Mutational analysis of a minibinder against an Alteromonadales orphan protein

The target is an orphan protein from Alteromonadales.

Target sequence: MQMLDKMESLISQLEAAIDEPNLENALNLDRKLLDEIKATDQLSLHENATYFLSVAARHQSVLNKVDDLKKQSFKNITQFNKNQKNIKKYQNV

Starting binder sequence: MNLKNPSIEQIAPLVRLLASAGAITENQAFEIAREAGYDSPEDKKAILEAFREGARRYLESLKEQQ

Co-folded model of the target and the binder:
Amino acid sequence: MQMLDKMESLISQLEAAIDEPNLENALNLDRKLLDEIKATDQLSLHENATYFLSVAARHQSVLNKVDDLKKQSFKNITQFNKNQKNIKKYQNV
Amino acid sequence: MNLKNPSIEQIAPLVRLLASAGAITENQAFEIAREAGYDSPEDKKAILEAFREGARRYLESLKEQQ
Repeated sequence: MQMLDKMESLISQLEAAIDEPNLENALNLDRKLLDEIKATDQLSLHENATYFLSVAARHQSVLNKVDDLKKQSFKNITQFNKNQKNIKKYQNV
Repeated sequence: MNLKNPSIEQIAPLVRLLASAGAITENQAFEIAREAGYDSPEDKKAILEAFREGARRYLESLKEQQ
């Protein structure tokens, strides 16, 4: 089974989506990544612990970049968004 | 789990990620840390905080699916 190839594809695409940035695609990829992790059995997690430590560090870096983008977006959108309720939607697609 | 001496700062993000996916329990989070040699009260506190943040995000994701 090529589960680690799928995992690597998802985390790489997520990193790329944040760097572009494409937050809608990033949210979709994050959901798929979490689903793949949930589908991973405990033996696979144990046998590949070093790899999953690396994925966790990379994912945390993605989350930090999202936080930075949210701060920048809040500053940039405050004037535009007084009539809109869209800030919360990047977690709720 | 035979890890090559990861630091608590490496393990906490792993616990947070696994918890946010709904892949582990609180006890399993402590087991991951203990297997890496982190069993002090300070280590347990760090692991619990990481687990709870992940679990919070997981529960939010379930609520949004409704």

All structures and outcomes described here are computed predictions, and none has been tested by experiment.

Per the model, binding after the binder mutation E64A moves neither up nor down appreciably. Position 64, in helix 3, has no stable contact with the target as glutamate or alanine, which probably makes its charge dispensable. The starting design remains the parent sequence, meaning the best design so far, on which each mutant is built.

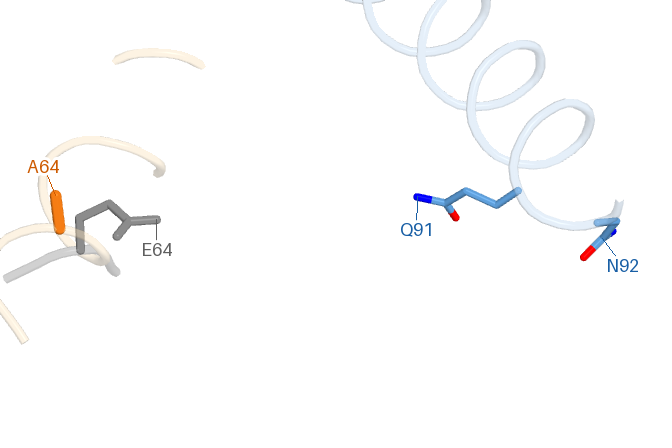
E64A with target Q91 and N92, showing the old side chain in gray, the new one in orange and target residues in blue. Only one of the repeated predictions is pictured each time, with dashes for its possible hydrogen bonds; the description keeps to bonds found in a majority of the models.

The I11F+I24L+R57M+E60A change seems to hurt predicted binding badly. Binder position 11 grazes target L53 before and after, and positions 24 and 60 stay off the interface. M57 rests against target L63 more fully than arginine does, but binder Y58 loses its hydrogen bond to target K38. That loss may contribute, though no single mutation can be blamed.

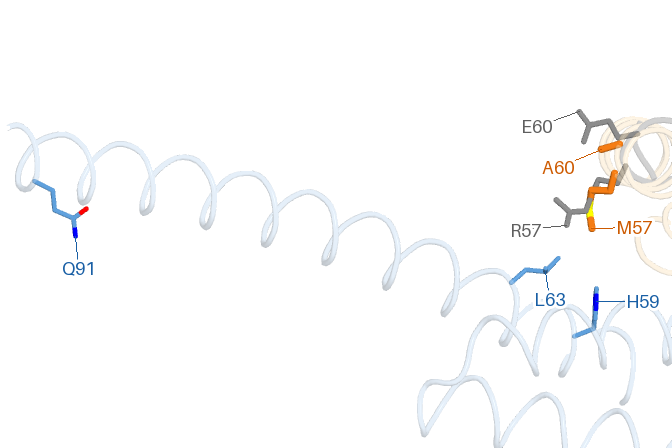
R57M and E60A with target H59, L63 and Q91.

The L14Y+L17H+R57E+E60S mutant is expected to bind much less strongly than the parent sequence, and has no reliable bound arrangement. In the parent's helix 1, L14 lies against target F52, L53 and A56, and L17 against target I37, V55, A56 and H59. Polar rings plausibly suit this largely nonpolar surface poorly, although the helix 3 mutations may also matter.

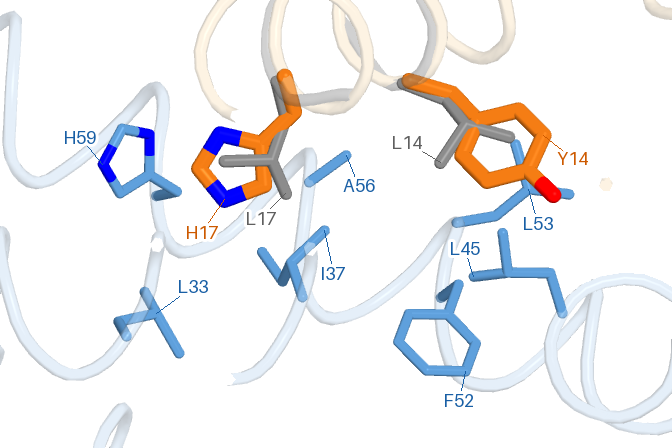
L14Y and L17H overlaid on the parent pose, with target I37, F52, L53, A56 and H59.

The L3F+Q10L+R16A+Q28R mutant binds far worse, according to the prediction, and its placement is uncertain. Alanine cannot supply the side-chain hydrogen bond that binder R16 makes to target Q60, which is one possible cause. The other replaced residues are peripheral: Q10 skims target L53, Q28 skims target Q42, and L3 has no consistent partner.

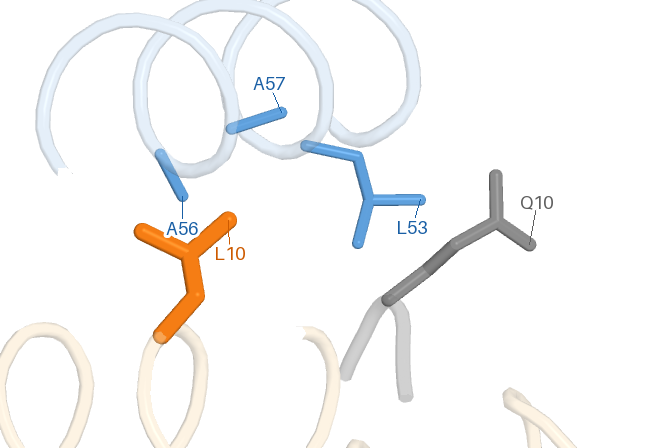
Q10L overlaid on the parent pose, with target L53, A56 and A57.

The L17S+L18W mutant is predicted to engage the target much less strongly than the parent sequence does. No well-defined complex emerges. Serine removes most of the nonpolar side chain at binder position 17, while tryptophan adds considerable bulk where L18 meets target L45. A cavity, crowding or both could be responsible.

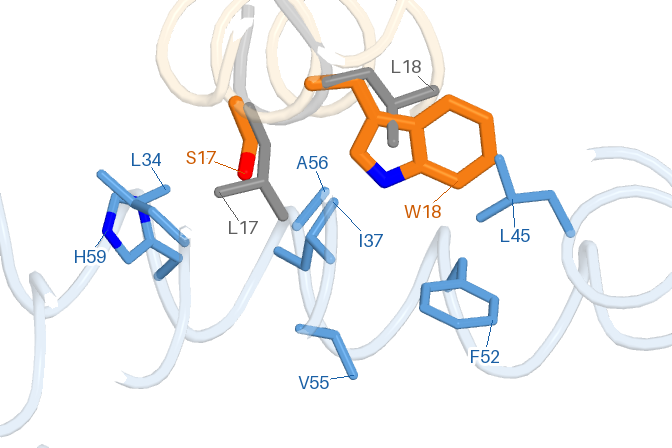
L17S and L18W overlaid on the parent pose, with target I37, L45, F52, V55 and H59.

The computed effect of A23L+E35Q is strongly unfavorable for binding, and the mutant cannot be placed with confidence. In the parent sequence, loop residue A23 lightly contacts target I37, K38 and Q42, and E35 in helix 2 brushes target H46. Leucine may not fit, or the lost charge may matter, but such faint contacts do not settle the cause.

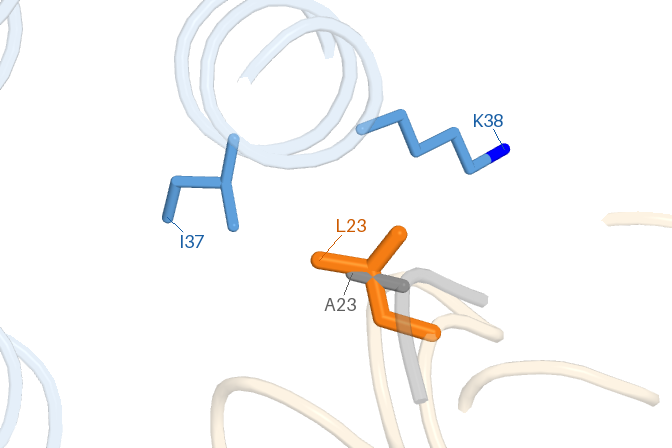
A23L with target I37 and K38.

Modelled binding after L3Y+P13Y+A21W+I24K moves sharply downward, leaving no dependable pose. Binder L3 and I24 have no regular target partners, but P13 sits against target A56, and A21 against target L34 and I37. Large aromatic rings at these compact sites could hold helix 1 away from the target, though their effects are not separated here.

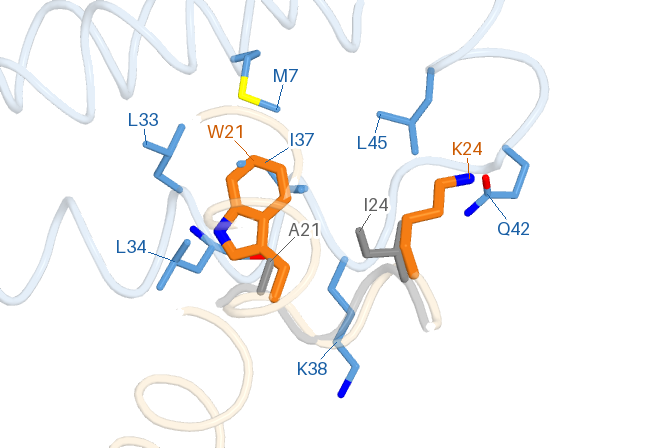
A21W and I24K overlaid on the parent pose, with target L34, I37, K38, Q42 and L45.

The P13N change seems to help predicted binding. Asparagine keeps proline's contact with target A56 and extends to target A57 and Q60. Binder R16 now also lies against target Q60, while binder R57 forms a salt bridge with target D30 and settles against target L63. A polar amide suits the neighborhood of a glutamine, and removing proline may let helix 1 adjust. This mutant becomes the parent sequence.

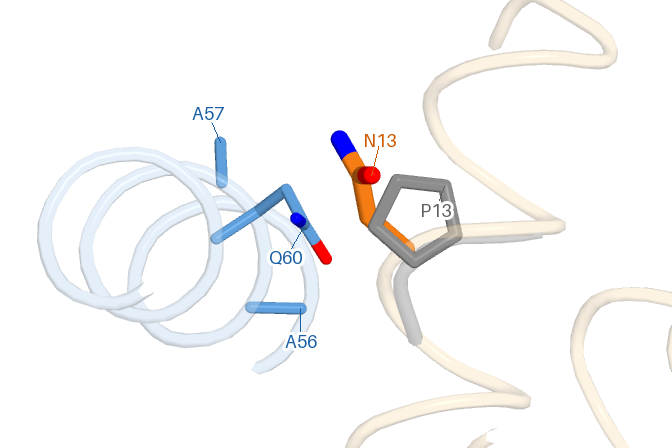
P13N with target A56, A57 and Q60.

The N5G mutant is expected to bind about as strongly as the parent sequence. Neither asparagine nor glycine at this binder loop position contacts the target consistently, and any added flexibility appears to matter little. The mutation is not kept.

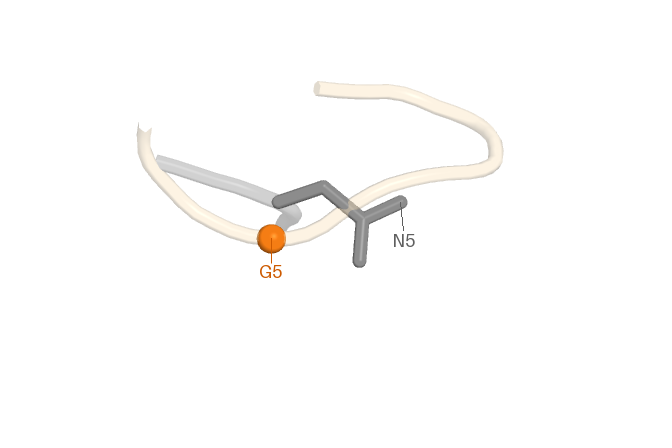
N5G, with no target residue near enough to be drawn.

The L3F mutant binds about equally well, by the model's estimate. Binder L3 rests on target T50 in the current parent sequence, and phenylalanine does the same. The larger ring finds no new partner, which may explain the lack of gain, and leucine stays.

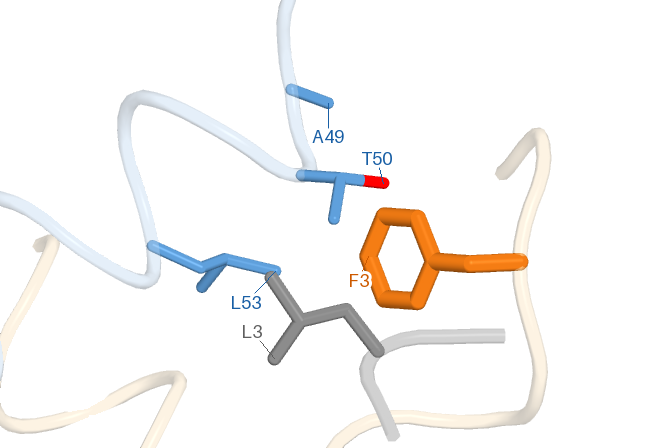
L3F with target A49, T50 and L53, the parent binder overlaid on the new pose.

The R16I+L17R mutant is predicted to engage the target far less strongly than the parent sequence does, and its bound position is unresolved. Isoleucine cannot reproduce the hydrogen bond from binder R16 to target Q60, and arginine at position 17 brings a charge toward target I37 and V55. Reversing the polar and nonpolar character of these neighbors plausibly mismatches both sites.

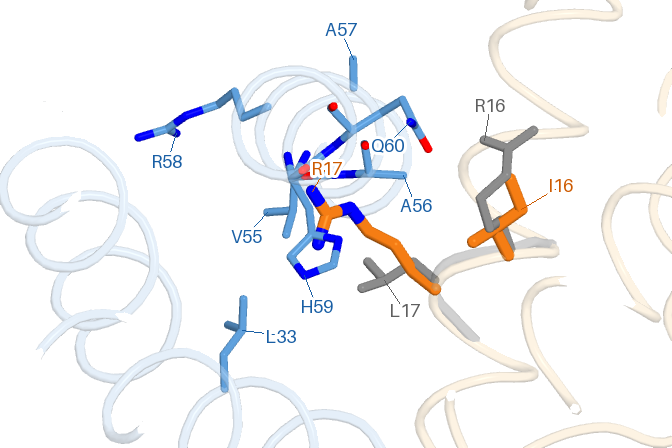
R16I and L17R overlaid on the parent pose, with target V55, A56, H59 and Q60.

The computed effect of N13W is roughly neutral for binding. Tryptophan covers target A56, A57 and Q60, as asparagine does. Binder L3 gains contact with target S54, and the backbone of binder A23 forms a hydrogen bond to target Q42, but the R16 and R57 interactions that arrived with P13N disappear. Gains and losses may cancel, and N13 is retained.

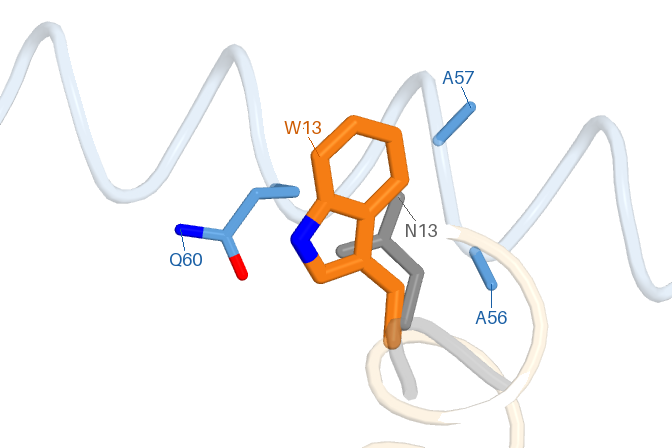
N13W with target A56, A57 and Q60.

Per the model, binding after Q10I+L14W falls steeply, with no trustworthy complex. Binder Q10 only grazes target L53, whereas L14 is seated among target F52, L53 and A56. Overfilling that seat with tryptophan is the likelier explanation, but neither mutation is tested alone.

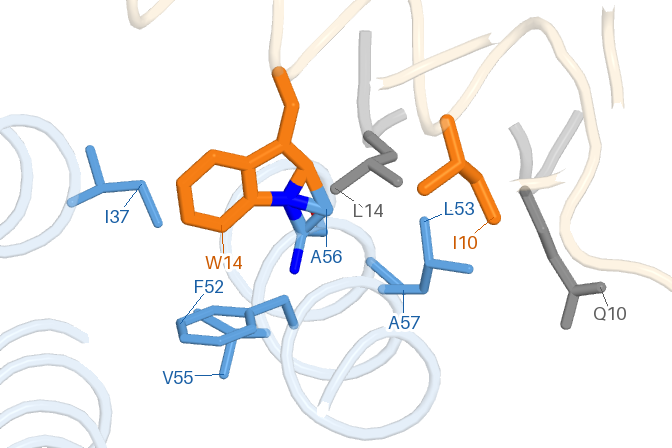
Q10I and L14W with target I37, F52, L53, A56 and A57.

The P6V+L17G+S20V+R57V change seems to hurt greatly in the prediction, which finds no settled pose. Glycine removes the binder's L17 side chain and tends to destabilize helices, and V57 cannot form the salt bridge to target D30. The contacts of P6 with target L53 and of S20 with target L34 may also suffer, so several causes are possible.

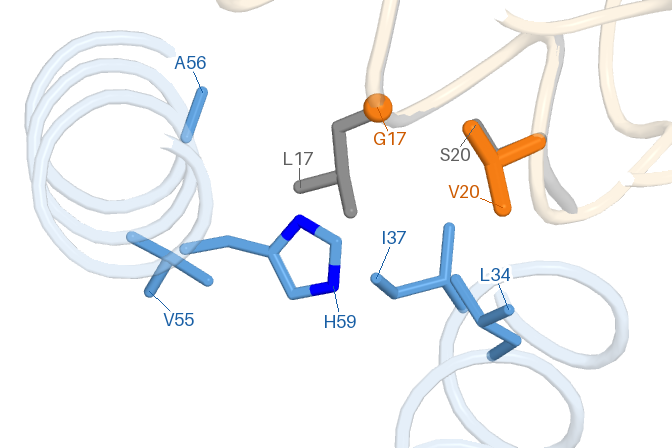
L17G and S20V overlaid on the parent pose, with target L34, I37, V55, A56 and H59.

The A21W mutant is expected to bind much less strongly, and the model cannot position it reliably. Alanine's methyl group fits against target L34 and I37, apparently with no room for an indole ring. This mutation could therefore be enough to explain the loss with L3Y+P13Y+A21W+I24K.

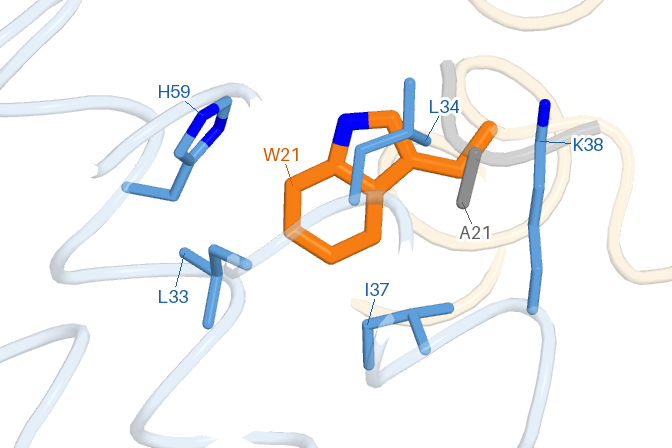
A21W with target L33, L34, I37, K38 and H59.

The L17R mutant binds far worse, as computed, and again lacks a defined pose. Since R16 is intact, replacing leucine is sufficient for the loss. The site formed by target I37, V55, A56 and H59 probably cannot bury a long, charged side chain. A need for leucine's size and nonpolar character also fits the mutants carrying histidine, serine or glycine here.

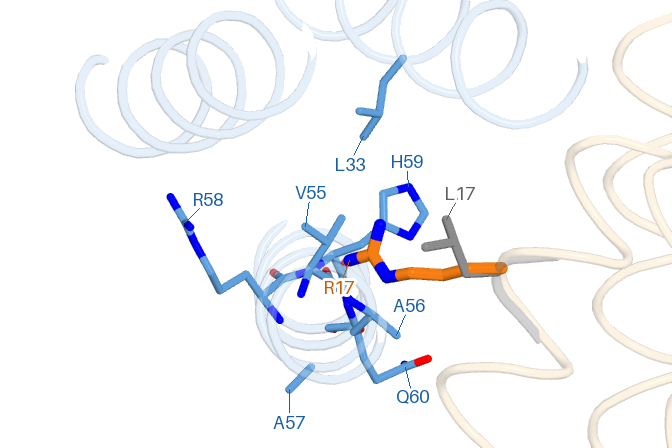
L17R overlaid on the parent pose, with target L33, V55, A56 and H59.

The N2G+L3F+P6A+E64A mutant is predicted to engage the target more strongly than the parent sequence does. Where binder L3 meets target T50, F3 lies against target L45, H46, A49 and L53. G2 picks up faint contact with target H46 and A49, A6 touches target L53 more lightly than proline does, and position 64 stays off the interface. Binder E35 also gains a hydrogen bond to target H46. Because L3F and E64A each appear neutral alone, the mutations at positions 2 and 6 may free the loop to seat the ring on a broader nonpolar patch. All four are carried forward.

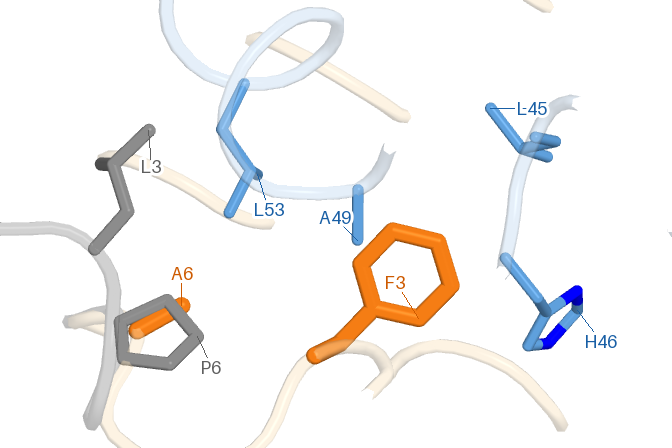
L3F and P6A with target L45, H46, A49 and L53, the parent binder overlaid on the new pose.

The computed effect of A6L is strongly unfavorable for binding. Leucine makes fuller contact with target L53 than alanine does, but binder F3 loses its hold on that same residue. The two side chains appear to compete for space, and renewed contact between binder L18 and target L45 does not compensate. A6 is retained.

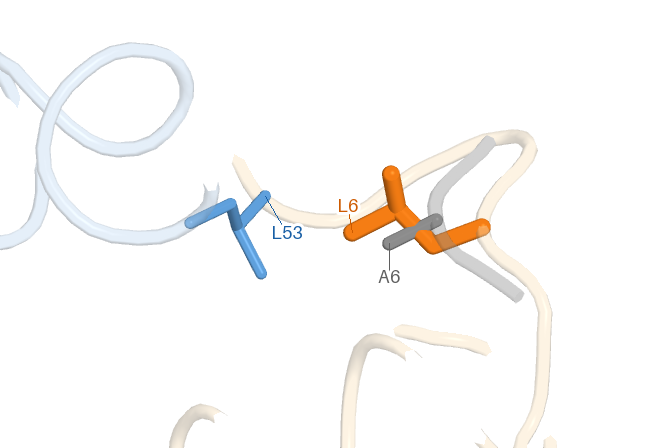
A6L with target L53.

Modelled binding after M1S+L18F moves upward. In the parent sequence, L18 only skims target I37 and L45, whereas F18 nestles among target I37, T40, L45 and F52. Binder L14 gains contact with target L45 and binder A23 with target I37, while S1 gives up methionine's contact with target E47. The phenyl ring plausibly fills a nonpolar hollow, although its contribution is not isolated from M1S. Both mutations are kept.

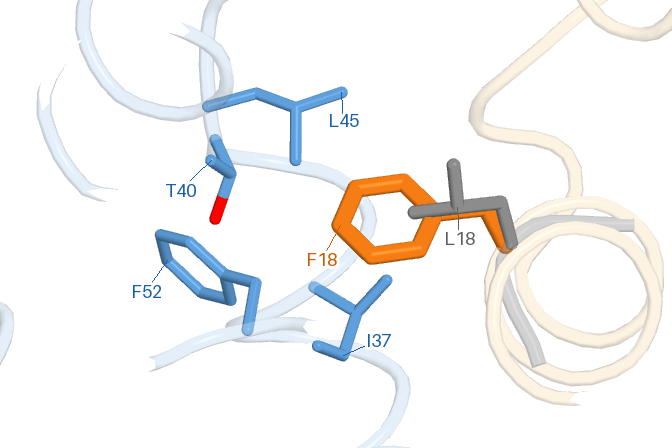
L18F with target I37, T40, L45 and F52.

The best design overall is M1S+N2G+L3F+P6A+P13N+L18F+E64A. It is predicted to bind far better than the starting design, with a confidently modelled interface.

Final binder sequence: SGFKNASIEQIANLVRLFASAGAITENQAFEIAREAGYDSPEDKKAILEAFREGARRYLESLKAQQ

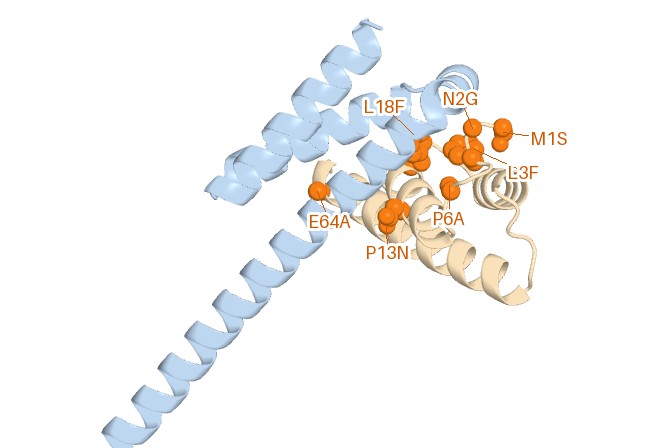
The final complex, with the target in pale blue, the binder in pale orange and side chains that differ from the start as orange spheres.

The predictions favor a binder whose helix 1 presents a closely fitted nonpolar face to target I37, L45, F52, L53, V55 and A56. That face has leucine at positions 14 and 17, phenylalanine at 18 and a small alanine at 21. The N-terminal loop extends it with F3, which appears to work best beside small residues at positions 2 and 6, and A6 rests against target L53 in the final complex. Around this core, the favored design has hydrogen bonds from binder R16, E35 and Y58 to target Q60, H46 and K38, respectively, while binder R57 lies against target L63. Binder position 13 does better with asparagine than proline and also accepts tryptophan, whereas the mutations at positions 5 and 64 make little difference alone.

The clearest things to avoid are arginine at binder position 17, tryptophan at 21 and leucine at 6 alongside F3. Tyrosine or tryptophan at 14, tryptophan at 18, leucine at 23 and removal of R16 are also suspect, although each occurs only in combination. Added bulk is expected to help only where the target has room for it and existing nonpolar contacts stay in place.